Biochemist: One histidine on our target, a bacterial DUF4313 domain-containing protein, meets all three binding loops of this nanobody.

The target is: MDITFAIVRAENADYLCHHANGIYVDVSNPMRTFVAGEDKFRLIEPDRSLERKEYRFRGQNCYLVPRFYANGWLALLLQSVEDESEYIVLSVNLEEMDALGLPDRTFIDVNHYPDAMAFLSANGLATDSGYKRRSGFVEYPMVMLNLALIYQHFPKTFQEADIDCF

The starting binder is: EVQLVESGGGLVQAGGSLRLSCAASGFTVGNENMDWYRQAPGKQRVVVASIIIDGTTHYSNSVKGRFTISRDNAKNTVYLQMNSLKPEDTAVYYCAAMLRGWEFLEFYYYWGQGTQVTVSS

Modelled complex:
């Protein structure tokens, strides 16, 4: 059974939702739903130009490439525009990640990339949750991801994910 | 292929010194956090010293002030200078790093074979 994704705009915010039979359920909050014909919202068409959006990070132009870790949490990769075989990974999957079980959470590798949090915030890709997890001698911040925005950079990753992970 | 090869262990009298080396290949030591662990007979493996990417060092309370971790990026080598050695420092010492694996996404610990340090009374 295939799950359809949609971007729902309600009031001031965009939400990435699962869609079936006129019901839209926020991927990041299963208690947030939008019912066609009953609730006030708009469906937003994905902006295909985001698939080629270039971000500037550490002196390089990069594409944002979301992936999934085996545990269902999101990985944030930046792919070099000049050498598409080169990637950096802004996220880190900590084995102690048993946060709220929401798919919009990931830890950020501030050990390798001290400026990663500023980059994500400046580009509207994530906000700091305030939660941190220590691994070794480093404290890694957890972020809340803007899934509605991130989805549009590589929708295929979400469409190919195991549907039991959502 | 990632390899970590420790050397410099041996038998030493209490109050003496040893310098351990960890030669790394398959990655650049200056781009990663590097650790020294030890495992005493019948005990669990525990971290004793770390040097993180920015050069900041950390030590367990049992070795602070006596041990110094350092690195030489040109030789791709990490060192543990152990001074004022005590019999309780007797252990197998391991070099370790947490690196991303073949798939780019996950970190894994990589370990050397270990080098024996024995401190006699």
């Amino acid at each position: 059974m295939d799950i359809t994704f949609a971007i729902v705009r309600a009031e001031n915010a965009d939400y990435l939702c699962h869609h079936a039979n006129g019901i839209y359920v926020d991927v990041s909050n299963p208690m947030r739903t939008f019912v066609a014909g009953e609730d006030k919202f708009r469906l937003i068409e994905p902006d295909r130009s985001l698939e080629r959006k270039e971000y500037r990070f550490r002196g390089q132009n990069c594409y944002l490439v979301p992936r999934f870790y085996a545990n269902g949490w999101l990985a944030l990769l930046l792919q070099s525009v000049e050498d598409e075989s080169e990637y950096i990974v802004l996220s880190v999957n900590l084995e102690e990640m048993d946060a709220l079980g929401l798919p919009d959470r990931t830890f950020i590798d501030v050990n390798h990339y001290p400026d990663a949090m500023a980059f994500l915030s400046a580009n509207g890709l994530a906000t700091d949750s305030g939660y941190k997890r220590r691994s070794g001698f480093v404290e890694y911040p957890m972020v809340m991801l803007n899934l509605a925005l991130i989805y549009q950079h590589f929708p295929k990753t979400f469409q190919e994910a195991d549907i039991d992970c959502f | 292929e990632v390899q970590l090869v420790e050397s410099g262990g041996g038998l030493v009298q209490a109050g003496g010194s040893l310098r351990l080396s960890c030669a790394a290949s398959g990655f650049t030591v200056g781009n990663e956090n590097m650790d020294w662990y030890r495992q005493a007979p019948g005990k669990q493996r525990v971290v004793v010293a770390s040097i993180i990417i920015d050069g900041t060092t950390h030590y367990s309370n049992s070795v602070k002030g006596r041990f110094t971790i350092s690195r030489d990026n040109a030789k791709n080598t990490v060192y543990l200078q152990m001074n004022s050695l005590k019999p309780e420092d007797t252990a197998v010492y391991y070099c370790a790093a947490m690196l991303r694996g073949w798939e780019f996404l996950e970190f894994y610990y990589y370990w050397g074979q270990g080098t024996q340090v024995t401190v006699s009374s």

How do they fit together?

Structural biologist: All structures and outcomes here are computed, with nothing measured in a lab. Numbering runs sequentially along each chain, not by an antibody scheme. That histidine, His112, meets binder Glu32 in CDR1, Ile53 in CDR2 and Phe107 in CDR3. Every swap is made in the best binder so far, the template.

Biochemist: What happens to affinity with isoleucine 53 to serine, histidine 58 to asparagine and arginine 100 to isoleucine?

Structural biologist: Predicted affinity falls, and no reliable pose emerges. In the template, Ile53 and His58 rest against target loops, while Arg100 hydrogen-bonds to the target's backbone and pairs with its Asp109. Isoleucine cannot form that salt bridge, though any of the swaps could contribute.

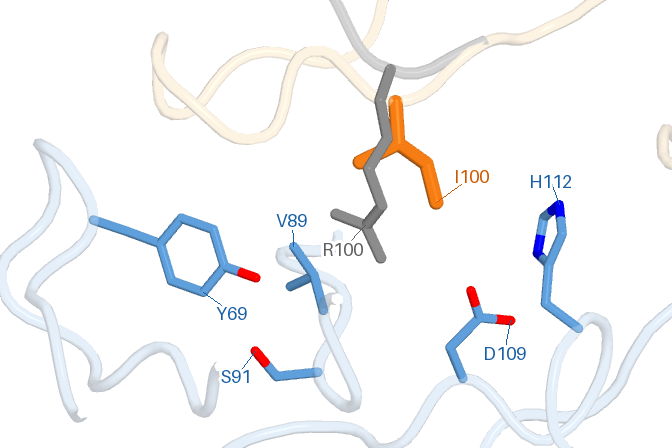
Arginine 100 to isoleucine, overlaid on the template's pose near target Val89, Ser91 and Asp109, with the old side chain gray, the new orange and target residues blue. In every panel, a dashed line is a polar contact in that particular model; the text goes by what most predictions agree on, which may be fewer bonds.

Biochemist: Claim: glutamate 32 to tyrosine, asparagine 33 to leucine and isoleucine 53 to asparagine make a better binder. Agree or disagree?

Structural biologist: Disagree; it is predicted to bind worse, and its placement is uncertain. Template Glu32 and Asn33 hydrogen-bond to target His112 and Asn111 respectively, and Ile53 lies against both, so the swaps probably disturb one shared patch.

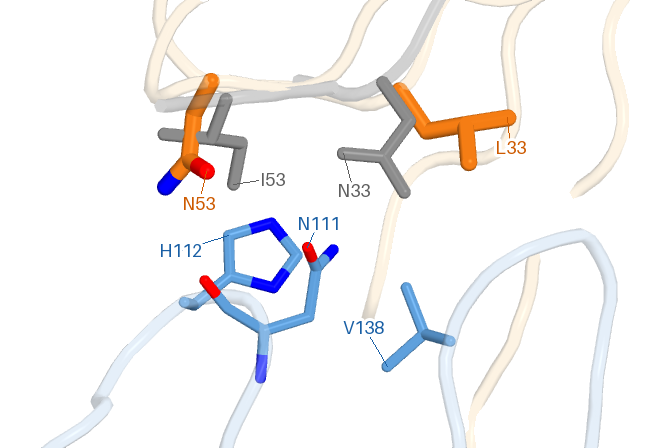
Isoleucine 53 to asparagine and asparagine 33 to leucine, overlaid near target Asn111 and His112.

Biochemist: How do asparagine 31 to serine, arginine 100 to valine and leucine 105 to phenylalanine affect the bound state?

Structural biologist: The modelled bound state is destabilised, with no dependable pose. Binder Asn31 only grazes target His112, so likelier causes are losing the arginine's salt bridge or crowding target Tyr69 and Leu77, where the leucine sits.

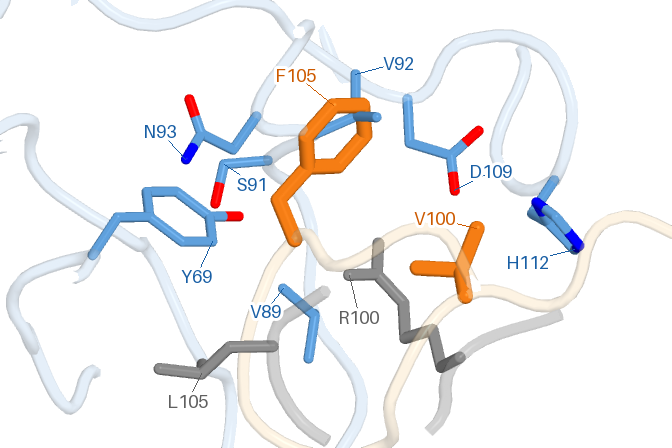
Leucine 105 to phenylalanine and arginine 100 to valine, overlaid near target Tyr69 and Asp109.

Biochemist: What happens to affinity with glycine 101 to aspartate, phenylalanine 104 to threonine and phenylalanine 107 to asparagine?

Structural biologist: Predicted affinity rises, and this mutant becomes the template. Binder positions 101 and 104 make little or no contact either way, and 107 keeps target Val92 but loses His112. Elsewhere, binder Met98, Trp102 and Leu105 gain packing against target Tyr140, Val89 and Arg67 respectively. CDR3 may settle differently, but no single swap can take credit.

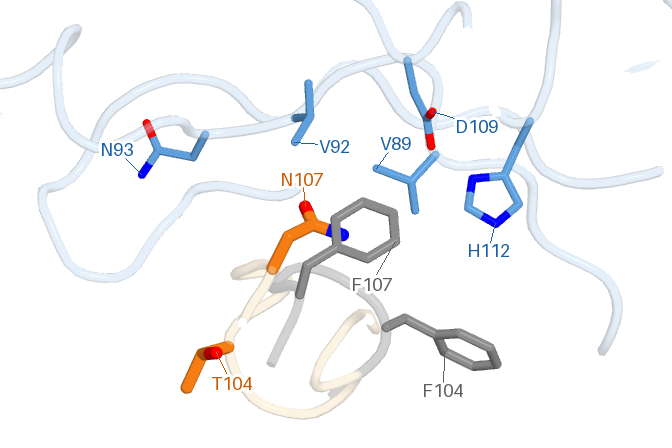
Phenylalanine 107 to asparagine and phenylalanine 104 to threonine, with target Val89, Val92 and His112.

Biochemist: Claim: serine 50 to glutamate, tryptophan 102 to valine and asparagine 107 to leucine improve binding. Agree?

Structural biologist: Disagree; predicted binding is far worse, and the mutant cannot be placed confidently. The replaced residues lie against target Phe137, Val89 and Val92 respectively. A charge beside the phenyl ring and the loss of tryptophan's broad face could both hurt.

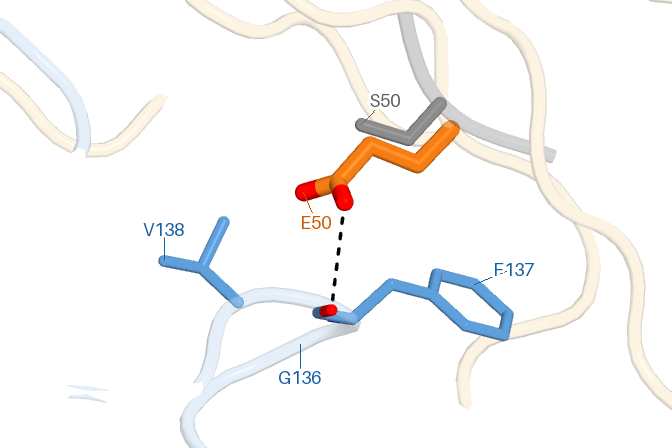
Serine 50 to glutamate, with target Phe137 and Val138.

Biochemist: What does methionine 98 to lysine do to the bound state?

Structural biologist: It is predicted to be stabilised, and the lysine carries forward. Methionine leans on target Tyr140, whereas lysine just brushes Ser135. Binder Asn107 also loses its packing against target Val92, and binder Tyr109 its hydrogen bond to target Ser135. These contacts don't explain the gain.

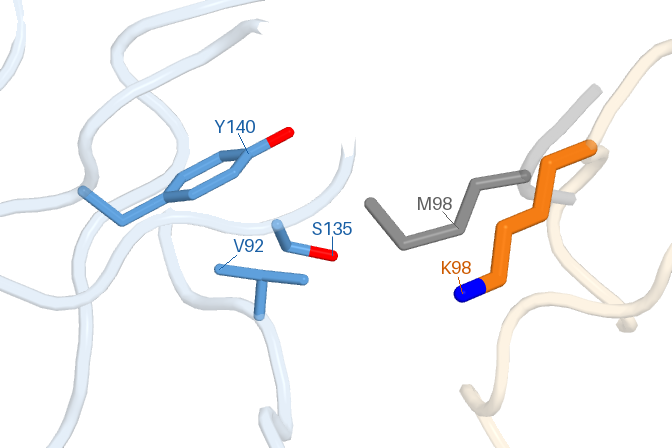
Methionine 98 to lysine, with target Ser135 and Tyr140.

Biochemist: How does affinity respond to serine 50 to arginine?

Structural biologist: Computed affinity falls sharply, leaving no trustworthy pose. This CDR2 serine sits against target Phe137, where there is probably little room for a long, charged side chain.

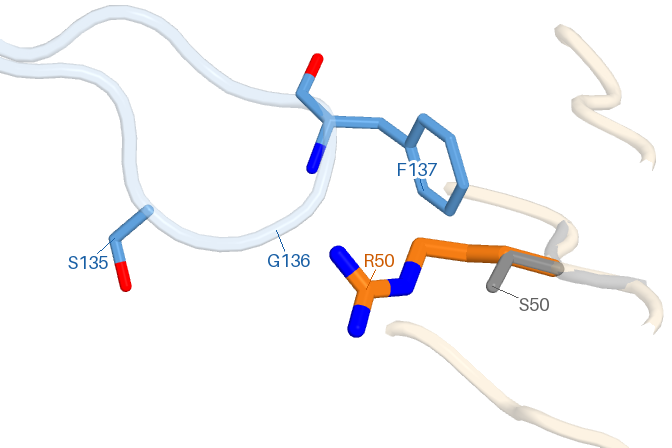
Serine 50 to arginine, overlaid near target Gly136 and Phe137.

Biochemist: Claim: glutamate 32 to lysine, serine 50 to glycine and lysine 98 to proline beat the template. Agree?

Structural biologist: Disagree; it is expected to bind far worse, and finds no convincing placement. Lysine reverses the charge beside target His112, glycine removes the side chain meeting target Phe137, and proline may distort CDR3's base. Their effects can't be separated.

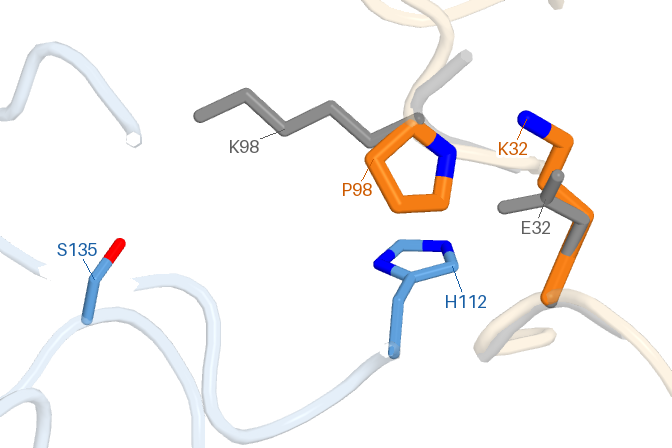
Glutamate 32 to lysine and lysine 98 to proline, overlaid near target His112 and Ser135.

Biochemist: How does the bound state fare with asparagine 31 to serine, glutamate 106 to aspartate and asparagine 107 to phenylalanine?

Structural biologist: It is stabilised in the prediction, giving a new template. Binder Asn107 was only skimming target Val92, while the restored phenylalanine covers both Val92 and His112. Binder Asp106 keeps the hydrogen bond to target Asn93 with less packing, and Ser31 loses a backbone hydrogen bond to target His112. The ring plausibly helps, but its effect isn't isolated.

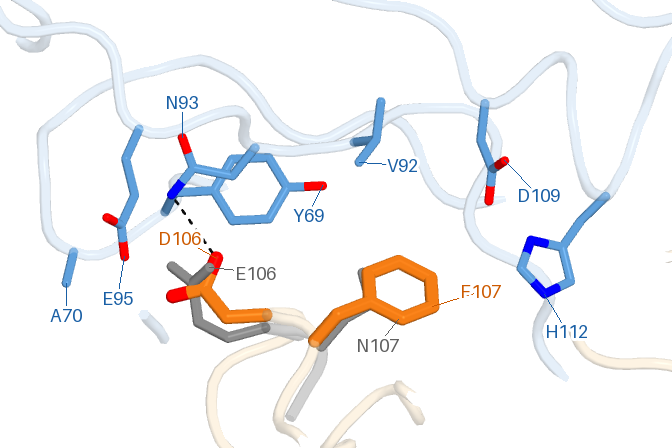
Glutamate 106 to aspartate and asparagine 107 to phenylalanine, with target Val92, Asn93 and His112.

Biochemist: What happens to affinity with asparagine 33 to leucine alone?

Structural biologist: Predicted affinity drops steeply. The asparagine hydrogen-bonds to target Asn111, while leucine merely grazes Asn111 and Val138. The two side chains are similar in size, so the polar amide seems to be what matters.

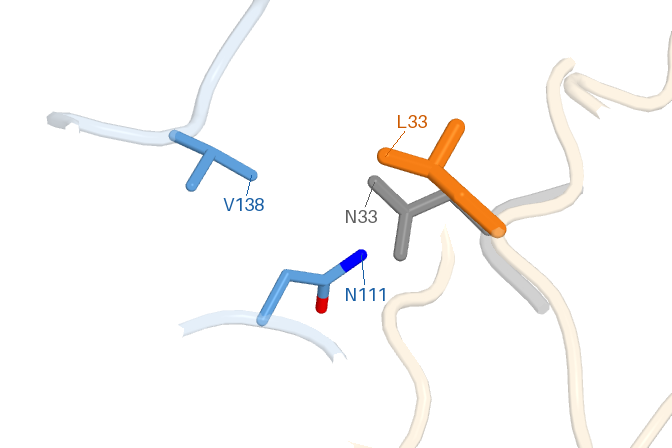
Asparagine 33 to leucine, with target Asn111 and Val138.

Biochemist: Claim: threonine 104 to tyrosine makes a better binder. Agree?

Structural biologist: Disagree; modelled binding is worse. Either residue scarcely reaches target Tyr69, and binder Asp106 actually gains packing against target Tyr69 and Asn93, so the contacts leave this loss unexplained.

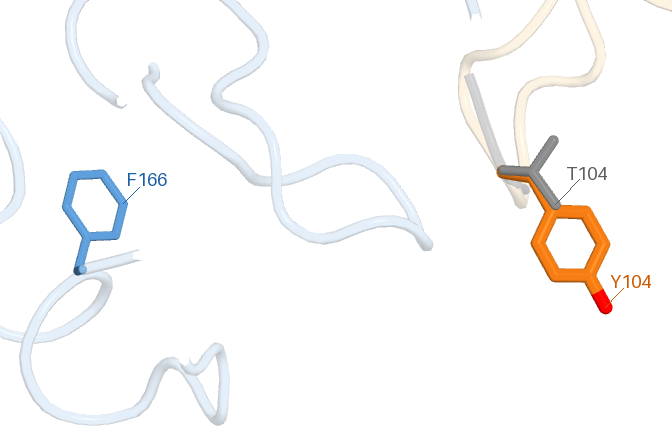
Threonine 104 to tyrosine, with target Phe166.

Biochemist: How would you characterise the bound state after glutamate 103 to aspartate, leucine 105 to valine and aspartate 106 to asparagine?

Structural biologist: Strongly destabilised, by prediction. Binder position 103 picks up a faint contact with target Arg67. Val105 keeps target Tyr69 but trades Leu77 for Val89, while Asn106 retains the bond to target Asn93 and adds packing against Tyr69. Losing leucine's reach or aspartate's charge might be responsible.

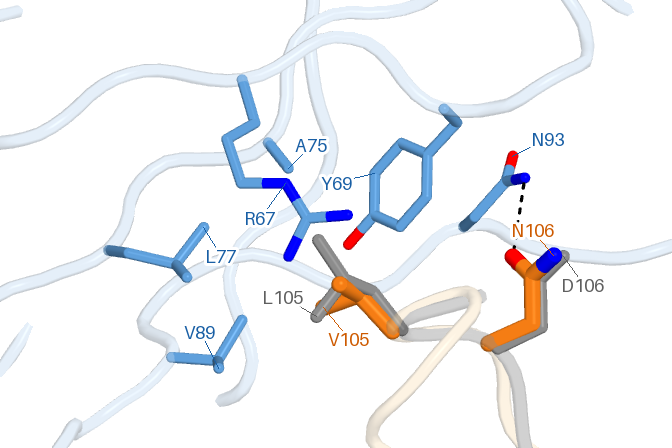
Leucine 105 to valine and aspartate 106 to asparagine, with target Tyr69, Leu77, Val89 and Asn93.

Biochemist: Where does affinity go with lysine 98 to aspartate, leucine 105 to methionine and aspartate 106 to glutamate?

Structural biologist: Expected affinity falls a long way, with no credible pose. Earlier templates carry Glu106, so I suspect the charge reversal near target Ser135, or methionine fitting target Tyr69 and Leu77 less well than leucine.

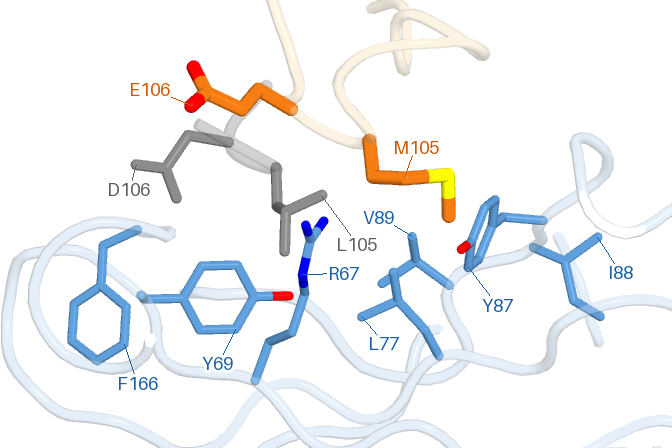
Leucine 105 to methionine and aspartate 106 to glutamate, overlaid near target Tyr69 and Leu77.

Biochemist: Claim: glutamate 32 to asparagine, isoleucine 53 to leucine and tryptophan 102 to leucine improve on the template. Agree?

Structural biologist: Disagree; computed binding is far worse, and the pose is unresolved. The first two swaps alter partners of target His112, and the third removes a large ring from target Tyr87 and Val89. Shape may matter here as well as hydrophobicity.

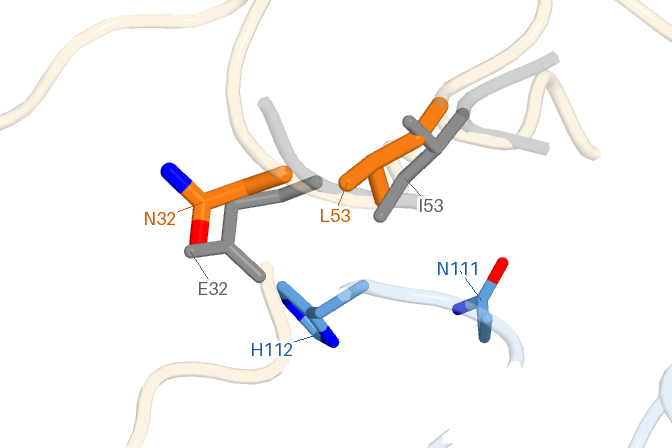
Isoleucine 53 to leucine and glutamate 32 to asparagine, with target Asn111 and His112.

Biochemist: How does isoleucine 52 to aspartate affect the bound state?

Structural biologist: The modelled complex is destabilised. This CDR2 isoleucine lightly touches target Asn111, Phe137 and Val138, whereas aspartate holds no steady contact. A charge probably suits that largely nonpolar patch poorly.

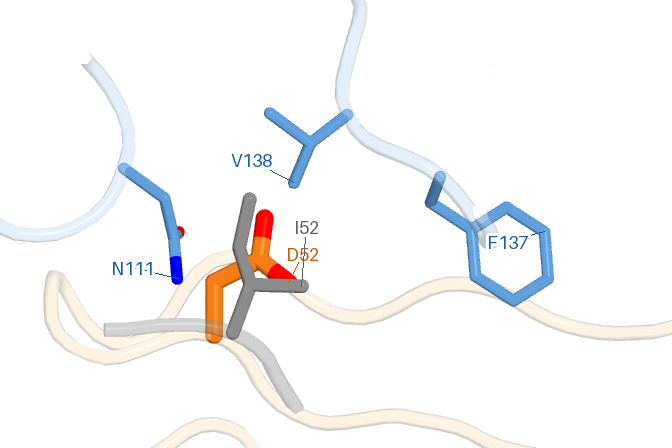
Isoleucine 52 to aspartate, with target Asn111, Phe137 and Val138.

Biochemist: Which mutant ranks highest overall?

Structural biologist: The one carrying Ser31, Lys98, Asp101, Thr104 and Asp106. It is predicted to bind far better than the start, with moderate confidence in its interface.

Its sequence is: EVQLVESGGGLVQAGGSLRLSCAASGFTVGSENMDWYRQAPGKQRVVVASIIIDGTTHYSNSVKGRFTISRDNAKNTVYLQMNSLKPEDTAVYYCAAKLRDWETLDFYYYWGQGTQVTVSS

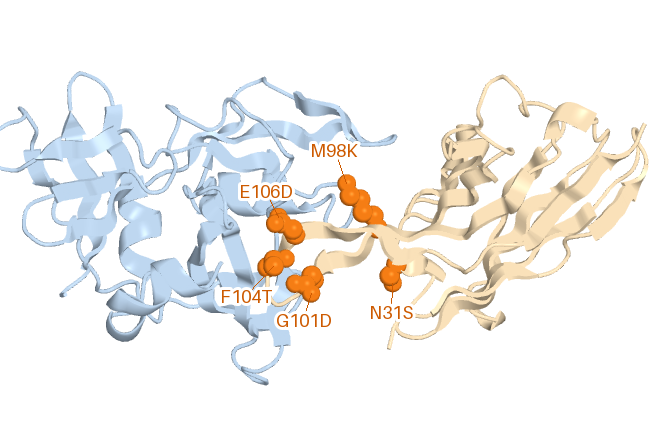
The whole final complex, target pale blue and binder pale orange, with side chains that differ from the start as orange spheres.

Biochemist: So what does this target want from a binder?

Structural biologist: The predictions favor hydrogen-bonding side chains at binder Glu32, Asn33 and Asp106, facing target His112, Asn111 and Asn93, and a positive Arg100 for target Asp109. They favor small Ser50 and the His58 ring against target Phe137, with nonpolar Ile52 and Ile53 near target Asn111. In CDR3, Trp102 and Leu105 supply hydrophobic cover for the target's strands, Phe107 spans its Val92 and His112, and lysine is preferred to methionine at 98.

Single swaps argue against leucine at 33, arginine at 50, aspartate at 52 and tyrosine at 104. Replacing binder Glu32, Ile53, Arg100, Trp102 or Leu105 also looks unfavorable, though that rests only on combined swaps.